# Fitting a nanobody to an arginine-rich face of a DUF982 protein

This site on a DUF982 domain-containing protein from Phyllobacteriaceae poses an awkward chemical problem. Its helices expose small nonpolar side chains among long, flexible arginines and a lysine, so a binder has to cover greasy surface without stranding the neighbouring charges.

Target sequence: MDRLQFFMPVRLVVGSDEIVTEIYSVDQALDFLQAWPVGRQGPVYRTTLKACTAAMIDQVTAEDARRSFMAFSRMTGLLSRDATIPPAPDPDAWTRPAAK

Starting nanobody: EVQLVESGGGLVQPGGSLTLSCAASGFTFSDYFMAWYRQAPGKKRELVAGIVTAGFSDYMDSVKGRFTISRDNAKNSVYLQMNSLRAEDTAVYYCAAVDAVTSSYNEYWGQGTLVTVSS

Predicted structure:
């Protein structure tokens, strides 16, 4: 496996058509980040860009970059669920406790 | 059982300093992106600072140069050093942990700690 290849792709849902985009490497993650809107380049974007850039020059691993990109994708609402894995009923999930 | 427990909040004068701490348990701390959020009355919760598993960090623009996020994976803890505090920094501060390894929805939040910056 190439040094910059992710062991597992990051799956994104992009656009109103809900098209799944798969990011397989640090290079592809950087390409995605370079297209990210300027007005949405906050702290999670900037930390992810730093991690991916560091992986390109071997300061961190491709897995370090993948982990950062995963957090970015989740925090920006882009992360696709794997359709073959049932949704986990996680009582620690941040999104919503049961309504009363 | 997953827990995130914030501490270090309080009342401080403008220009003062506080250190917030967040102690984590019940998950593999080194696999998580750690962040500090804040929510002022009548405002939406906003991301103040984040630190990725590899240790890179960044900040919202209004706190850059004044706040420093750090993590200690051996102590399962994340910190926010807040210097040169301003009235606009008054908020409840929350520690958050976001899974950086899987596509799961695992995300954990602390109870919050109140920071009041007032004369």

All structures and binding outcomes here were computed, not measured. Numbering runs sequentially along each chain rather than by an antibody scheme. Mutations were always in the binder, and each round was compared with the baseline, the best design up to that point.

## CDR2 and the base of CDR3

Round 1 combined Y59W and E107W. Binder Y59 had a backbone hydrogen bond to target R46, and binder E107 a salt bridge to target R74. The variant was predicted to bind less avidly than the baseline. No reliable pose emerged. Losing the charge pair may have hurt, but the mutations could not be separated.

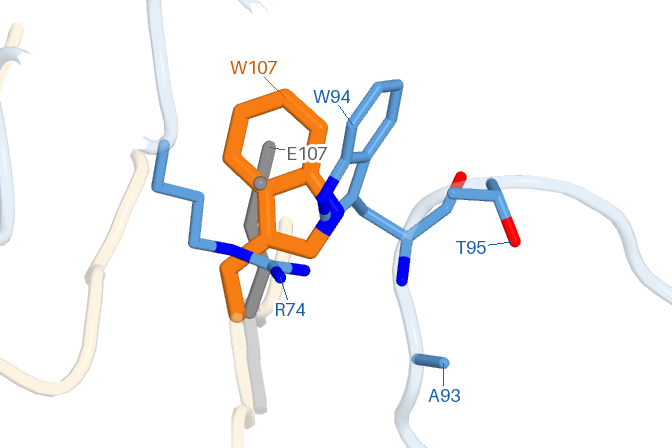
E107W overlaid on the earlier pose near target R74 and W94, with the old side chain gray, the new one orange and target residues blue. Here and below, any dashes link polar atoms that lie close in one sampled model; the text counts only contacts that most of the models share.

Round 2 paired S30A with F56Y. In CDR1, S30 only grazed target R67, while F56 in CDR2 lay against target K50, A51, A54 and V60. In silico, this looked like a downgrade. The pose was uncertain, though a hydroxyl might sit poorly on that largely nonpolar patch.

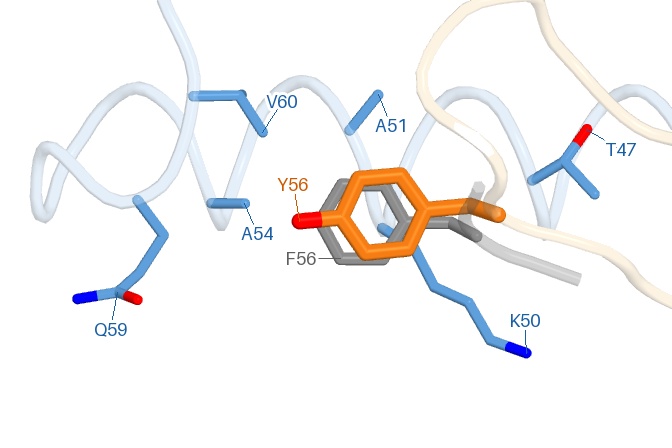
F56Y beside target K50, A51, A54 and V60.

## The CDR3 tip

Round 3 tried S103E, at a serine that brushed target M70 and L79. Predicted binding was stronger, and E103 joined the baseline. The glutamate formed a salt bridge with target R11, suggesting that its length and charge recruited a partner beyond serine's reach.

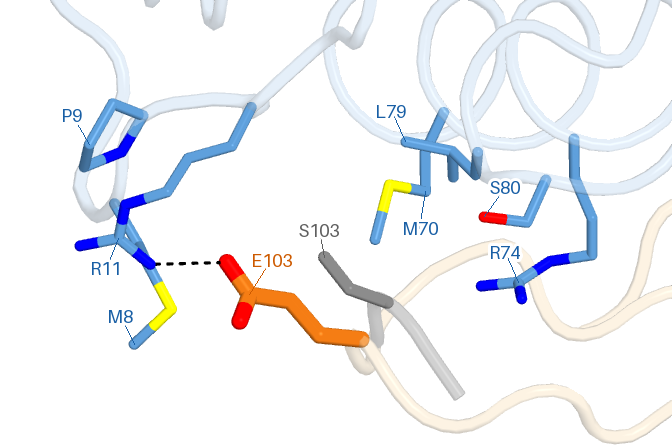
S103E among target R11, M70, R74 and L79.

## CDR2 against the helix

Round 4 tested D58W. The aspartate rested against target P43 and R46 and formed salt bridges with target R46 and K50. Given tryptophan, the model expected diminished binding. It gave no dependable pose, but a bulky neutral ring presumably could not replace the charge pairing.

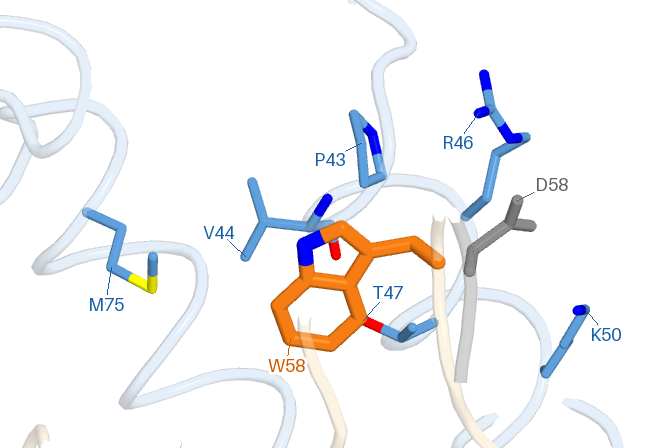
D58W overlaid on the earlier pose beside target P43, R46 and K50.

Round 5 combined F56Y, on the patch around target A51, with D58S, beside target R46 and K50. The computed result was much weaker binding, with the geometry unresolved. Serine removed the charge without adding bulk, but its effect was entangled with the tyrosine's.

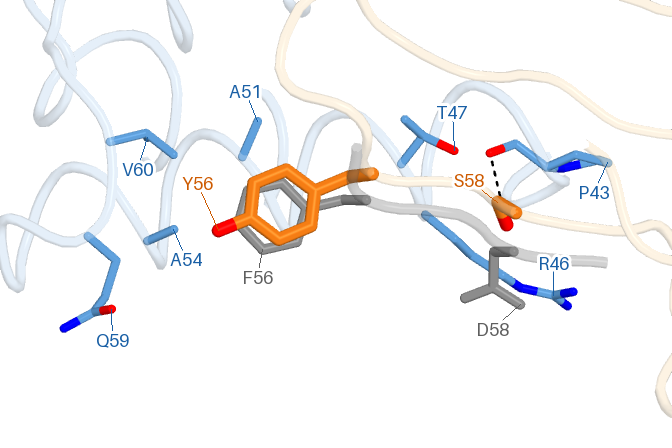
F56Y and D58S near target R46, T47, A51 and V60.

Round 6 made F56W alone, changing the ring that covered target K50, A51, A54 and V60. The nanobody was now predicted to bind far less readily. It could not be placed reliably, and the larger indole may simply have been a poor fit.

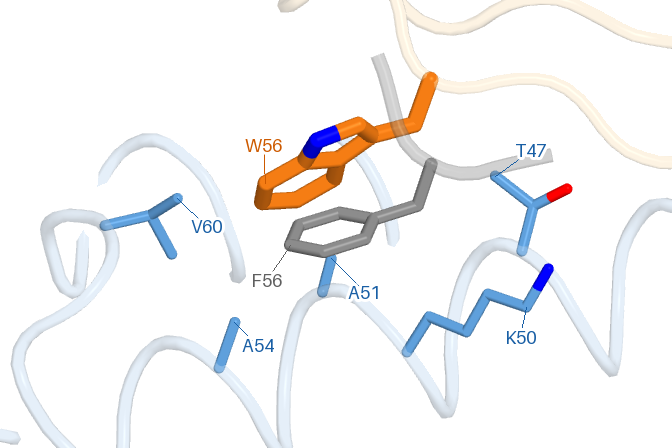
F56W beside target K50, A51, A54 and V60.

## CDR3 and position 59 among the arginines

Round 7 joined E103S to N106D. Binder E103 had paired with target R11, and binder N106 had skimmed target R74. The variant was predicted to bind less avidly than the baseline. There was no clear pose, but the result agreed with round 3 and suggested that an acid nearby could not substitute for E103.

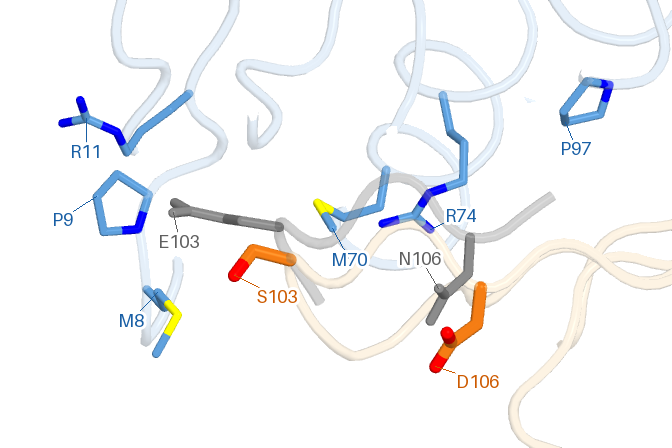
E103S and N106D near target R11, M70 and R74.

Round 8 introduced A100D where the alanine lay against target R67. Checked computationally, it looked like a large downgrade, and no trustworthy pose resulted. An acid beside an arginine sounds attractive, but burying a carboxylate costs hydration, and nearby target E63 may have repelled it.

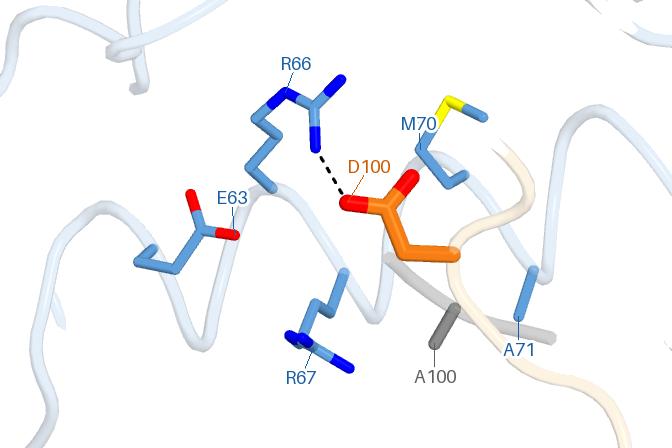
A100D among target E63, R66, R67 and M70.

Round 9 tested Y59D, at the residue whose backbone bonded to target R46. Modelled binding was weaker, and the new contacts were uncertain. Aspartate has the same backbone, so the ring may have mattered for supporting the nanobody's local structure.

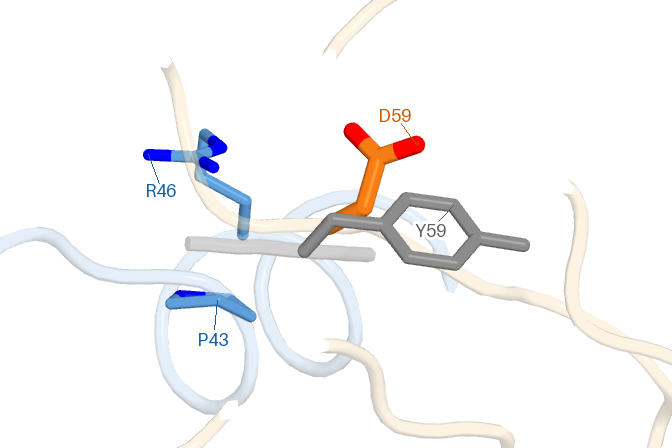
Y59D near target P43 and R46.

Round 10 made S104W, where the serine had a backbone hydrogen bond to target R74. The model expected improved binding, and W104 was carried forward. The backbone bond persisted. Binder E103 gained packing and a salt bridge with target R81, plus a backbone bond to target R74, while binder Y105 lost its packing on R81. The benefit seemed to come from the loop resettling.

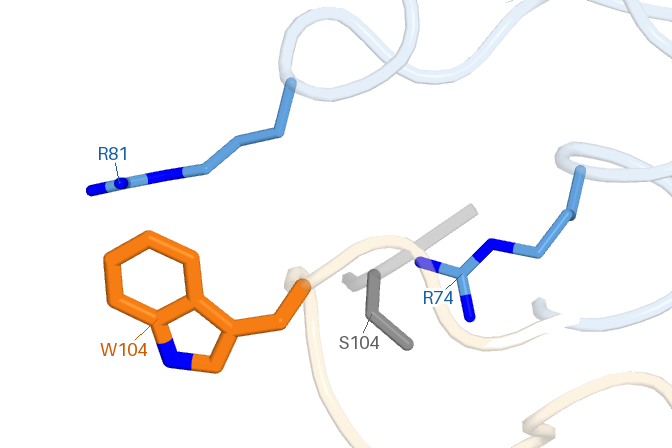
S104W beside target R74 and R81.

Round 11 tried E103F, replacing the glutamate that now engaged target R11, R74 and R81. The calculation predicted much weaker binding. No pose was convincing, but the loss of charge pairing with R11 and R81 was the likely cause.

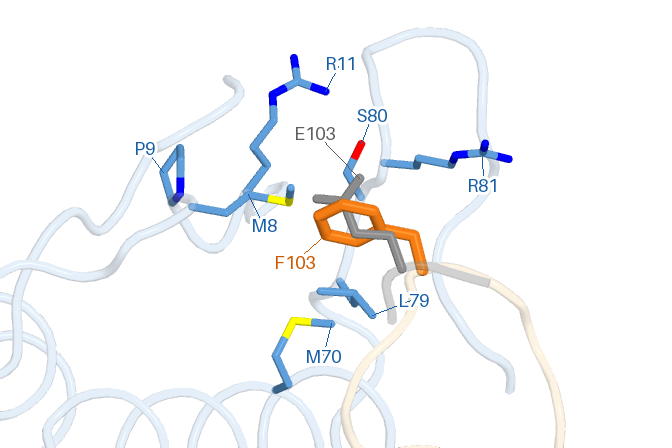
E103F among target R11, M70, L79 and R81.

Round 12 combined Y59F and Y105P. Binder Y59 still bonded to target R46 through its backbone, and binder Y105 leaned on target D82 and I85. This variant was predicted to bind more readily and became the baseline. F59 kept the backbone bond, while P105 only brushed target R74 and D82. Elsewhere, binder S30 and D58 gained backbone hydrogen bonds with target R67 and T47 respectively, binder L47 picked up target M75, and binder T53 left target R67. Proline may have stiffened CDR3 usefully, but neither mutation was tested alone.

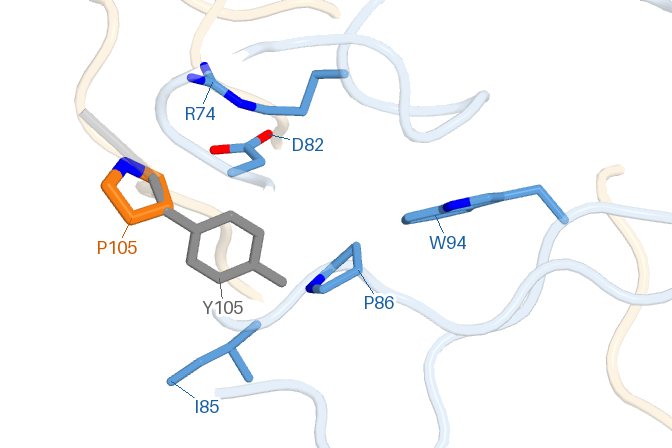
Y105P near target R74, D82 and I85.

Round 13 paired W104E with E107N. Binder W104 held the backbone bond to target R74, and binder E107 by now had a salt bridge to target R96. The variant was expected to bind more avidly, and both mutations were kept. E104 retained the backbone bond, and N107 just grazed R74. Binder F33 gained packing against target T47, as did binder V52 against target R67. An acid at 104 may have suited the basic surroundings, though the contacts did not clearly explain the gain.

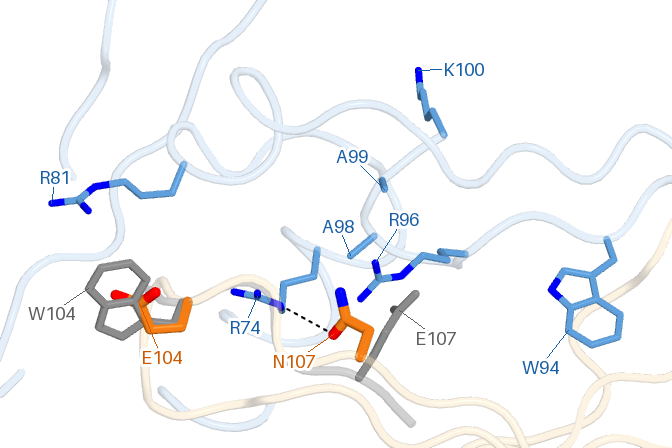
W104E and E107N near target R74, R81 and R96.

## The helical face and its rim

Round 14 combined F56W, on the patch around target A51 and V60, with N107E, at a residue lightly touching target R74. In silico, this was a large downgrade. W56 reached the same residues as phenylalanine had, and E107 merely skimmed target W94 and A98. The packing just gained by binder F33 and V52 disappeared. Together with round 6, this suggested that the indole displaced its neighbours.

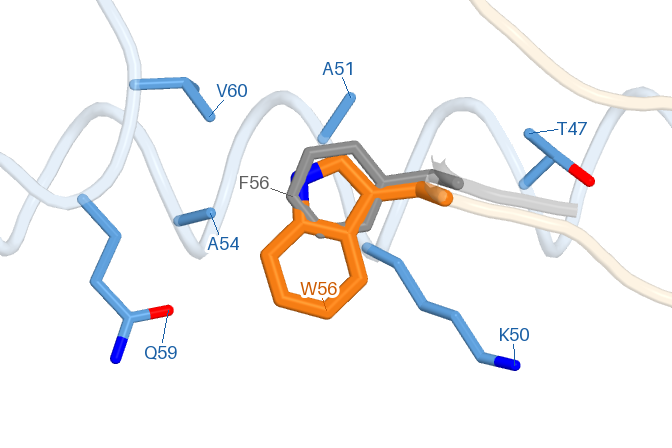
F56W against target T47, K50, A51 and V60.

Round 15 made D58R and F59Y. Binder D58 touched target P43 and T47 and paired with target R46 and K50, while binder F59 had its backbone bond to R46. Predicted binding was far weaker, with no settled pose. Charge repulsion at 58 was the likelier culprit, since earlier baselines had accommodated tyrosine at 59.

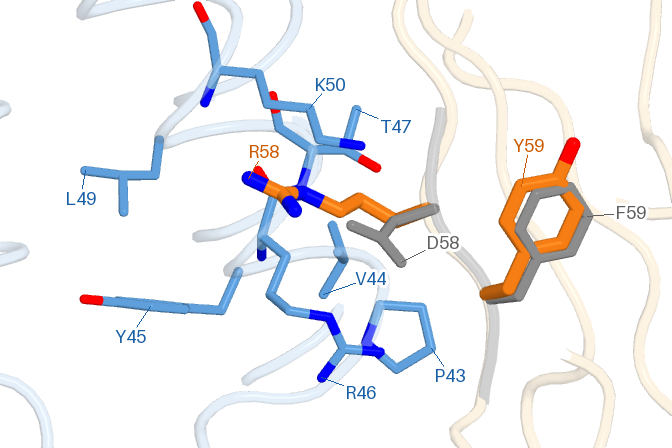
D58R and F59Y overlaid on the earlier pose near target P43, R46 and K50.

Round 16 combined F33A and F56I. In CDR1, F33 covered target V44, T47, A71 and M75, and binder F56 occupied its usual patch. The model expected diminished binding. A33 scarcely reached target A71, and I56 touched target T47, K50 and A51 but missed A54 and V60. Target R67 lost its contacts with binder S30 and V52 and regained binder T53. The smaller side chains probably left nonpolar surface uncovered, though their shares of the loss were unknown.

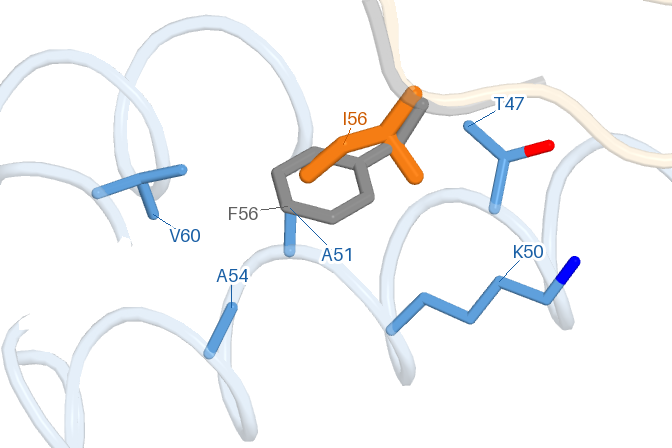
F56I beside target T47, K50, A51, A54 and V60.

## What this surface wants

The best design came from round 13 and carried Y59F, S103E, S104E, Y105P and E107N. It had a confidently modelled interface and was predicted to bind far better than the start.

Final nanobody: EVQLVESGGGLVQPGGSLTLSCAASGFTFSDYFMAWYRQAPGKKRELVAGIVTAGFSDFMDSVKGRFTISRDNAKNSVYLQMNSLRAEDTAVYYCAAVDAVTEEPNNYWGQGTLVTVSS

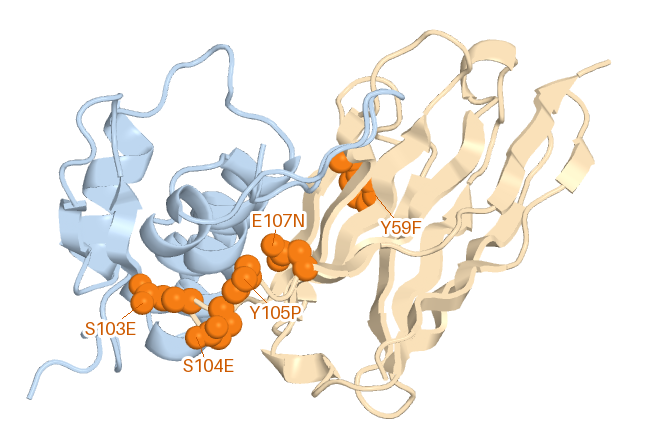
The final complex, with the target pale blue, the binder pale orange and side chains that differ from the start as orange spheres.

The predictions favored a nonpolar centre bordered by well-placed acids. Binder F33 and F56 covered the helical face, supported by binder Y37, L47, V52 and V98. Around them, binder D58 paired with target R46 and K50, binder E103 with target R11 and R81, and binder D31 with target R67. Binder positions 59 and 104 bonded through the backbone and allowed some choice: phenylalanine or tyrosine at 59, and serine, tryptophan or glutamate at 104.

Every variant that replaced binder F56, D58 or E103 was predicted to bind worse, as were those with aspartate at 59 or 100. The predictions therefore favored keeping phenylalanine at 56, leaving 100 small and neutral, and placing negative charge selectively, because a nearby arginine alone was not enough.